A binder for this site on ribosomal protein S20, from a marine sediment metagenome, faces a mixed chemical problem. Its helices and loops intersperse small nonpolar patches with long, positively charged side chains, so hydrophobic packing must coexist with charge and hydrogen bonding. All structures and binding changes here are computed, and none is measured.

Target sequence: MARRRRTIFFPPKSPRLARAISITSPEQFRKSISRVRKLKGISSTTKKRALVLAKNRAAAQLKRKTLSTGERRQFTAITKIKIPKL

Starting nanobody, the initial lead: DVQLQASGGGSVQAGGSLRLSCVASQNIVRNFFMGWYRQVPGSQRERVALIFGSSTNYAGSVEGRFTISRDNAKNSIYLQMNNLKPEDSAVYYCRAESVYDYWGQGTQVTVSS

This is the structural model for those sequences.
């Protein structure tokens, strides 16, 4: 029997999570956490991974060369928001 | 899943105008970083315009000539391209970026002298 390799799953893409999550501002990201928590039929692990991935994409925006001071402040704030138990 | 369909490309003389459209198959345009990118053969895609929340951002080479806009009810974004120049010739792609990263298929814009 061949040894099974461990892989890191990327979270499956979900239209429900896509519709629920916004990284356009810290306020919108906090609202996203509330919306995601209320989704039924999605595991807590899947919910957390999606919100972590969204934070990482907000952090990636900090690498833009045409980033305004206000935008930099907003994305930095998103990266500091703690994801609660879901 | 989510699909993006870009359209509106074509051939136009320099100084002319075109309007690009991108429609999303899910209601995500309000919440995503929506953008237009372009690519000439042999180069990497470059960002042309970005819209998210109440903010817009443009590449310097198109500022004042191009306008990105959004219609949340139609799950669509647009790129109005005025005063087109031959250097604007490229394949134009729409992108939706948030928790996930989606790309549309390209639409060709060709600007002749």
């Amino acid at each position: 029997m061949a040894r099974r390799r461990r892989t890191i799953f990327f979270p499956p893409k979900s239209p429900r999570l896509a519709r629920a999550i916004s990284i356009t501002s810290p306020e919108q990201f906090r609202k996203s956490i509330s919306r995601v928590r209320k989704l039924k039929g999605i595991s807590s692990t899947t919910k957390k991974r999606a919100l972590v991935l969204a934070k990482n994409r907000a952090a990636a925006q900090l690498k833009r060369k045409t980033l305004s001071t206000g935008e930099r402040r907003q994305f930095t704030a998103i990266t500091k928001i703690k994801i609660p138990k879901l | 899943d989510v699909q993006l369909q870009a359209s509106g490309g074509g051939s136009v003389q320099a100084g002319g105008s075109l309007r690009l459209s991108c429609v999303a198959s899910q209601n995500i345009v309000r919440n995503f970083f929506m953008g237009w990118y372009r690519q000439v053969p042999g180069s990497q895609r470059e960002r042309v315009a970005l819209i998210f929340g109440s903010s817009t951002n443009y590449a310097g080479s198109v500022e004042g000539r191009f306008t990105i806009s959004r219609d949340n009810a139609k799950n669509s974004i647009y790129l109005q391209m005025n005063n087109l120049k031959p250097e604007d010739s490229a394949v134009y792609y729409c992108r939706a970026e948030s928790v996930y990263d989606y790309w549309g298929q390209g639409t060709q814009v060709t600007v002749s002298s």

Numbering is sequential along each chain, rather than by an antibody scheme. All substitutions are in the binder.

## Design 1: positions 28 and 53

With p.Ile28Leu and p.Gly53Leu, engagement with the target likely fades. Ile28 in CDR1 packs against target Ala18 and Arg19, whereas leucine keeps only Arg19. Leu53 in CDR2 gains packing on target Thr24, but binder Asn31 loses its hydrogen bonds to target Arg19 and Ser22. Either substitution could be responsible.

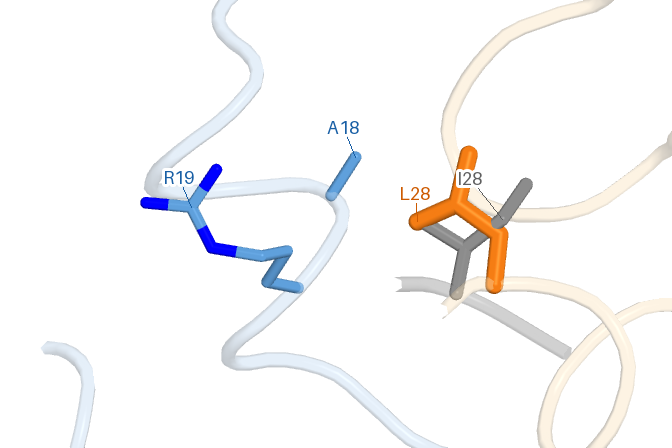
Substitution p.Ile28Leu beside target Ala18 and Arg19, with the old side chain gray, the new one orange and target residues blue. These views use one predicted model apiece and draw its polar contacts as dashes; the discussion ignores those that don't recur across predictions.

## Design 2: positions 52 and 98

The predicted effect of p.Phe52Leu and p.Ser98Glu on binding is a large reduction. No reliable pose emerges. In the current lead, CDR2's Phe52 rests on target Glu71 and Phe75, and the backbone of CDR3's Ser98 hydrogen-bonds to target Arg57. Losing the ring or crowding CDR3 might explain the result.

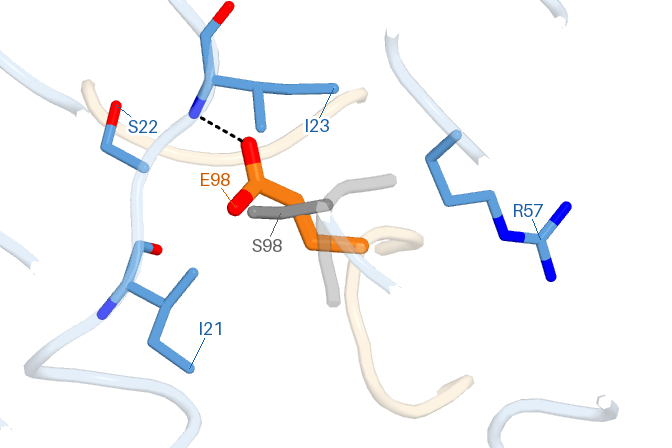
Substitution p.Ser98Glu with target Ile21, Ser22, Ile23 and Arg57.

## Design 3: position 100

The short version for p.Tyr100Gln: likely much worse binding. Tyr100 in CDR3 lies against target Lys13, Ser14 and Ala18 and hydrogen-bonds to the Ser14 backbone. Glutamine can hydrogen-bond but lacks the broad aromatic face, which may be why the complex cannot be placed with confidence.

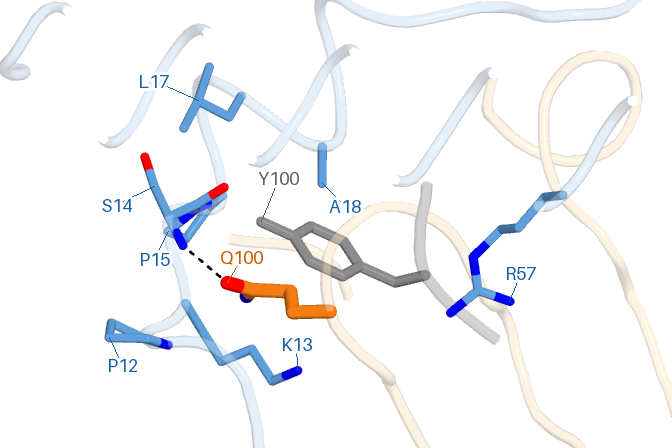
Substitution p.Tyr100Gln near target Lys13, Ser14 and Ala18.

## Design 4: positions 32 and 54

The variant with p.Phe32Met and p.Ser54Asp is predicted to perform worse than the current lead. Phe32 in CDR1 covers target Ala18, while methionine only grazes target Thr24. Neither residue at CDR2 position 54 makes a steady contact. A salt bridge appears between binder Glu97 and target Arg57, apparently without compensating.

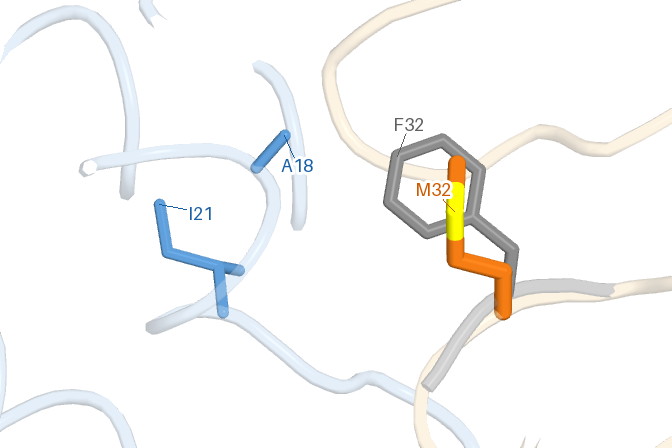
Substitution p.Phe32Met with target Ala18 and Ile21.

## Design 5: position 52

With p.Phe52Tyr, engagement likely intensifies. The ring still packs on target Phe75, now also meets target Thr24, and gains a hydrogen bond to target Glu71. Tyrosine plausibly suits this spot because it offers a hydroxyl to the carboxylate while preserving aromatic packing. This becomes the current lead.

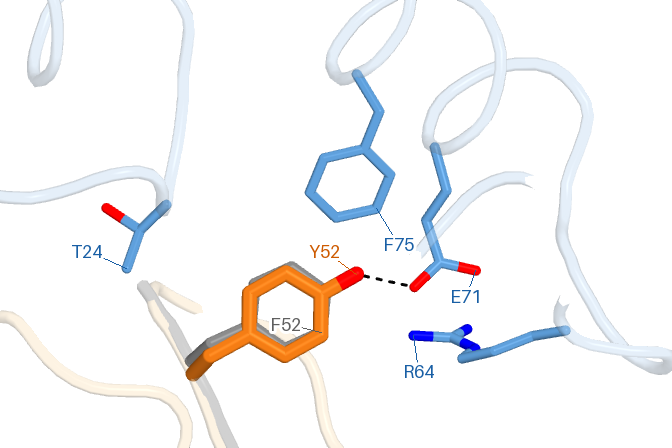
Substitution p.Phe52Tyr among target Thr24, Arg64, Glu71 and Phe75.

## Design 6: positions 31 and 33

For p.Asn31Gln and p.Phe33Arg, the computed effect on binding is a steep reduction. In CDR1, Asn31 hydrogen-bonds to target Ser22 and the Arg19 backbone, and Phe33 packs on target Ile23, Gln61 and Phe75. The variant has no dependable pose. A longer amide may misalign those bonds, and arginine brings charge to a largely nonpolar patch.

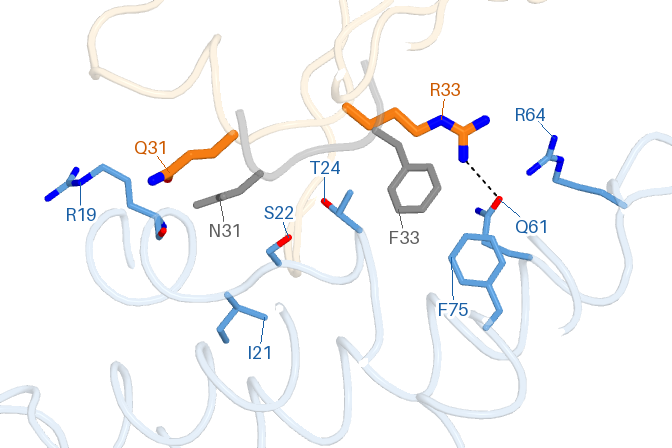
Substitutions p.Asn31Gln and p.Phe33Arg near target Arg19, Ser22, Gln61 and Phe75.

## Design 7: position 32

In brief, p.Phe32Gly likely means worse binding. Removing the ring gives up its packing on target Ala18. Binder Asn31 finds new contacts with target Ala18, Ile21 and Ile23, while binder Tyr52 leaves target Thr24. This rearrangement suggests that Phe32 also helps position the loop.

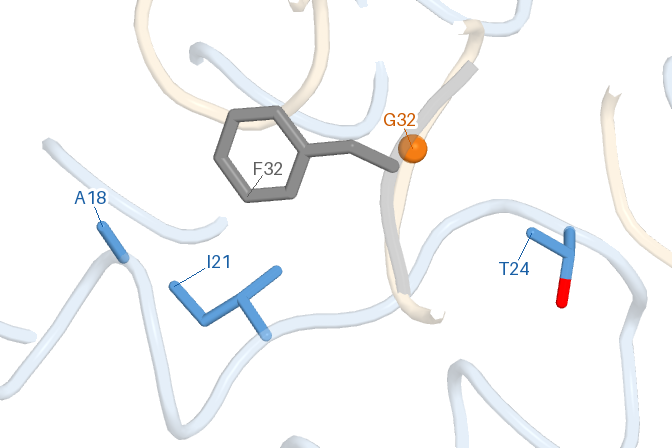
Substitution p.Phe32Gly with target Ala18, Ile21 and Thr24.

## Design 8: position 53

The p.Gly53Lys variant is expected to perform far worse than the current lead. Glycine only brushes target Thr24, whereas lysine hydrogen-bonds to its backbone and to target Gln74. However, binder Gln26 and Ile28 lose their packing on target Pro15, Ala18 and Arg19. As with leucine here, added bulk may win local contacts by shifting CDR1.

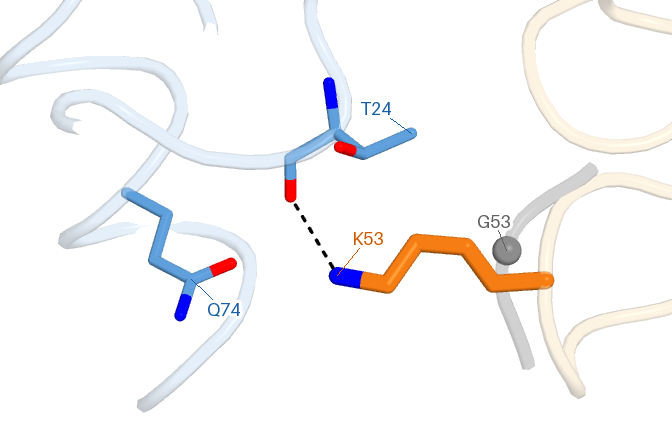
Substitution p.Gly53Lys with target Thr24 and Gln74, the old binder superimposed on the new pose.

## Design 9: position 32

With p.Phe32Leu, engagement likely fades sharply. No convincing pose replaces the one with Phe32 against target Ala18. Alongside methionine and glycine, this suggests a need for the flat ring rather than hydrophobicity alone. The contacts do not explain why leucine fares so much worse.

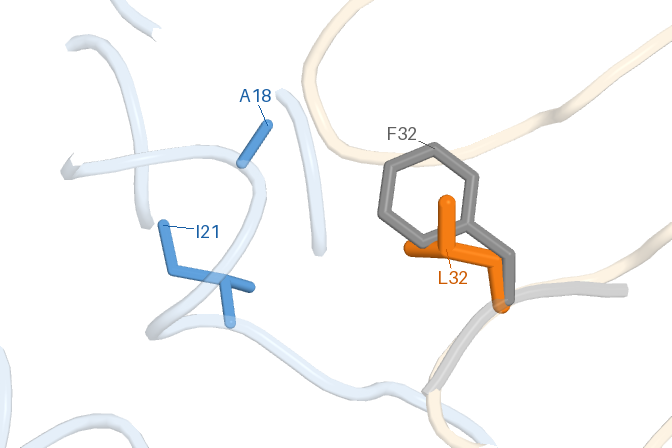
Substitution p.Phe32Leu beside target Ala18 and Ile21.

## Design 10: positions 28 and 100

The predicted effect of p.Ile28Thr and p.Tyr100Val is a large reduction in binding. The pose becomes uncertain. Threonine offers less nonpolar surface to target Ala18 and Arg19, and valine lacks tyrosine's reach and hydroxyl for target Lys13 and Ser14. Their shares are inseparable, though design 3 already shows that position 100 is sensitive.

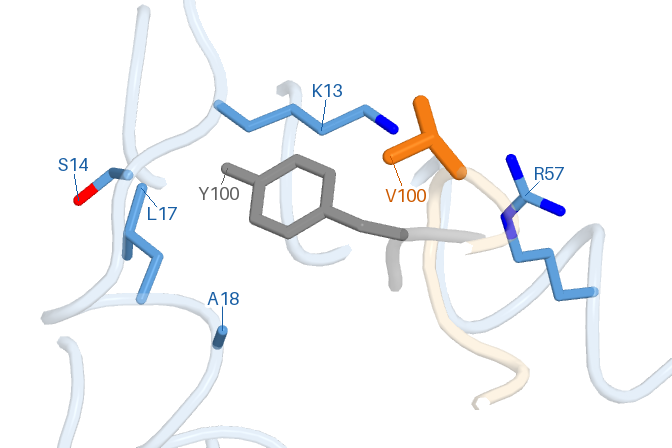
Substitution p.Tyr100Val near target Lys13, Ser14 and Ala18, with the variant overlaid on the earlier design's pose.

## Design 11: position 33

The short version for p.Phe33Val: likely better binding. Valine retains the packing on target Ile23, Gln61 and Phe75. Binder Asn31 gains a backbone-to-backbone hydrogen bond with target Ile23, and binder Arg47 and Leu50 settle against target Arg64, although binder Val99 loses contact with target Leu53 and Arg57. The smaller side chain may permit a closer approach. Val33 joins Tyr52 in the current lead.

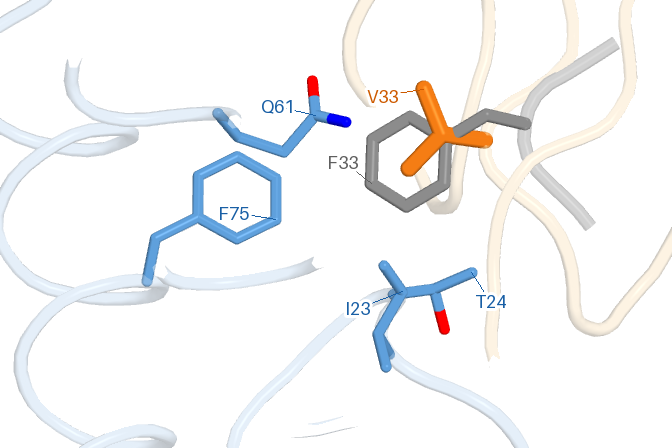
Substitution p.Phe33Val among target Ile23, Thr24, Gln61 and Phe75.

## Design 12: positions 98 and 101

The variant with p.Ser98Gly and p.Asp101Glu is predicted to outperform the current lead. Gly98 gives up serine's hydrogen bond to the target Ile21 backbone. Glu101 keeps a backbone bond to target Lys13 but drops aspartate's salt bridge with target Arg57. Meanwhile, binder Val99 gains packing on target Ala54, and binder Tyr100 on target Leu53. CDR3 may seat better, though neither substitution can be credited alone. Both carry forward.

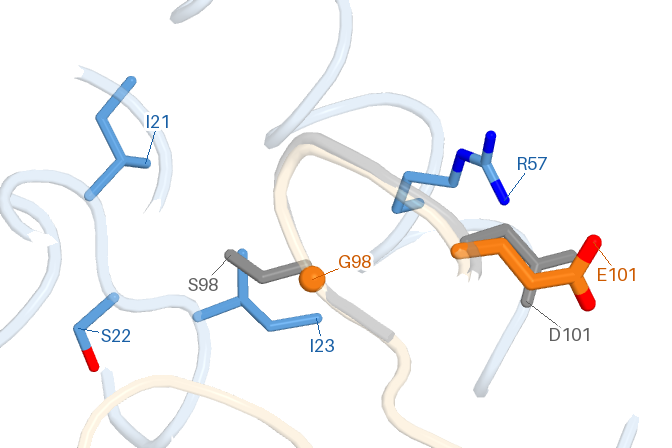
Substitutions p.Ser98Gly and p.Asp101Glu with target Ile21, Ser22, Ile23 and Arg57.

## Design 13: position 33

With the reversion p.Val33Phe, engagement likely fades. The ring adds target Thr24 to valine's contacts, and the CDR3 backbone regains hydrogen bonding to target Arg57. Yet binder Asn31 loses its backbone bond to target Ile23, and binder Leu50 and Tyr52 lose contacts with target Arg64. This supports the inference that compactness helps here.

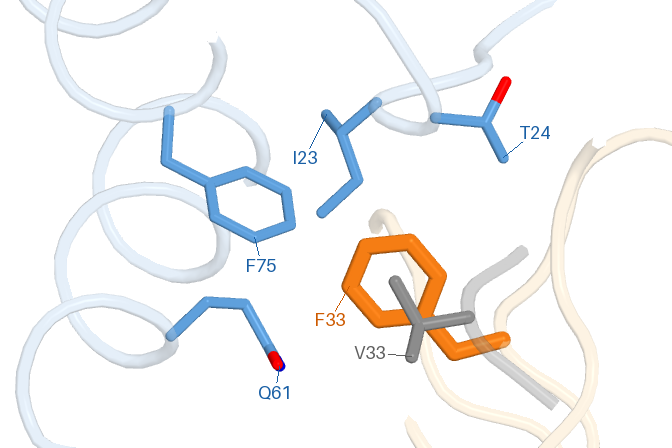
Substitution p.Val33Phe among target Ile23, Thr24, Gln61 and Phe75.

## Design 14: position 26

The modelled effect of p.Gln26Lys on binding is a severe reduction. Gln26 in CDR1 packs on target Pro15 and hydrogen-bonds to target Arg19. Lysine cannot accept that bond and would bring like charges together, plausibly explaining why no trustworthy pose is found.

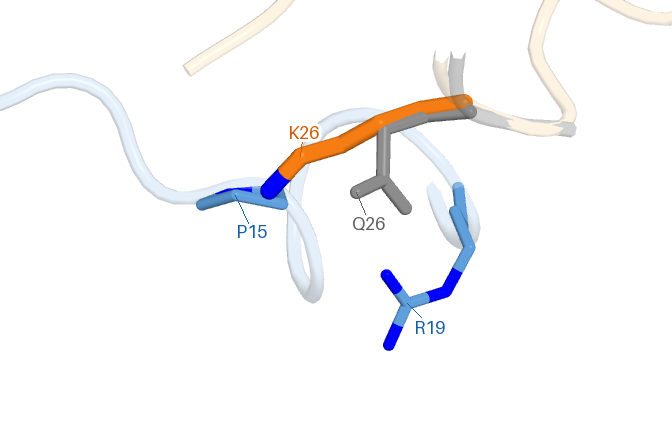
Substitution p.Gln26Lys beside target Pro15 and Arg19, with the variant overlaid on the earlier design's pose.

## Design 15: positions 28 and 57

In short, p.Ile28Lys and p.Asn57Tyr likely give much worse binding. The variant lacks a well-defined pose. Lysine puts positive charge where Ile28 packs on target Ala18 and Arg19. Tyrosine replaces the compact CDR2 amide that hydrogen-bonds to target Thr66 and Glu71. Either change could disrupt the fit.

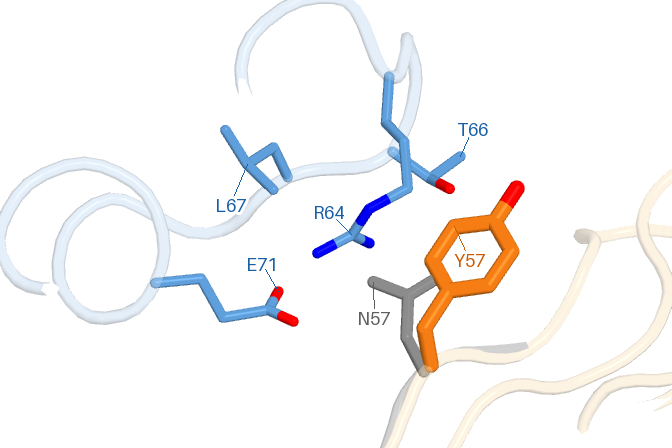
Substitution p.Asn57Tyr near target Arg64, Thr66 and Glu71, with the variant overlaid on the earlier design's pose.

## Design 16: position 27

The p.Asn27Glu variant is predicted to perform on par with the current lead. Both side chains only skim target Arg19 from CDR1, so the complementary charge yields no salt bridge. Binder Val2 picks up packing on target Pro15 without evident benefit. The lead keeps Asn27.

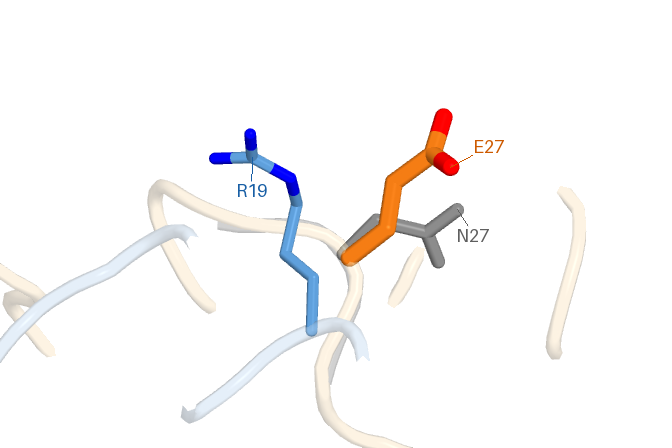
Substitution p.Asn27Glu beside target Arg19.

## Design 17: positions 31 and 57

With p.Asn31Gln and p.Asn57Tyr, engagement likely falls steeply. Again the pose is unresolved. Asn31 fits along target Arg19 to Ile23, and Asn57 bonds to target Thr66 and Glu71, so larger side chains may spoil short-range geometry. Both substitutions also appear in earlier poorly rated pairs, but neither is tested alone.

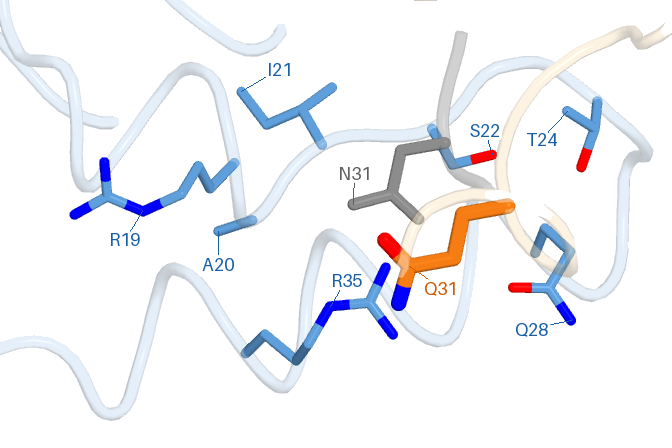
Substitution p.Asn31Gln near target Arg19, Ile21 and Ser22.

## What the predictions favor

The best overall is design 12, carrying p.Phe33Val, p.Phe52Tyr, p.Ser98Gly and p.Asp101Glu. It has a confidently modelled interface and is predicted to bind far better than the start.

Final sequence: DVQLQASGGGSVQAGGSLRLSCVASQNIVRNFVMGWYRQVPGSQRERVALIYGSSTNYAGSVEGRFTISRDNAKNSIYLQMNNLKPEDSAVYYCRAEGVYEYWGQGTQVTVSS

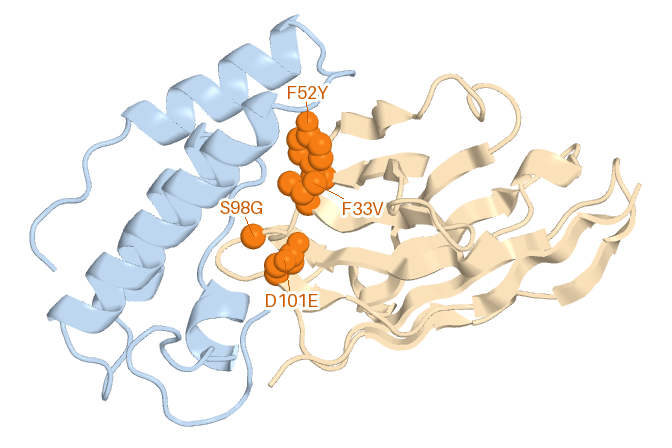
The whole final complex, with the target pale blue, the binder pale orange and side chains that differ from the start as orange spheres.

The predictions favor aromatic binder residues at specific places: Phe32 over target Ala18, Tyr100 along target Lys13 and Ser14, and Tyr52 against target Phe75 with its hydroxyl available to Glu71. The patch around target Ile23 prefers compact Val33. Gly98 and Glu101 are favored as a pair, with binder Val99 packing among target Ala18, Ile21, Ala50 and Ala54.

They also favor a neutral amide at binder position 26, facing target Arg19. Ile28, Asn31 and Asn57 are worth retaining, although that evidence comes only from paired substitutions.

The computed results argue against lysine near target Arg19, bulk at binder position 53, and removing the rings at binder positions 32 and 100. A new hydrogen bond or salt bridge is no guarantee of improvement, and how all three loops fit together appears to matter more.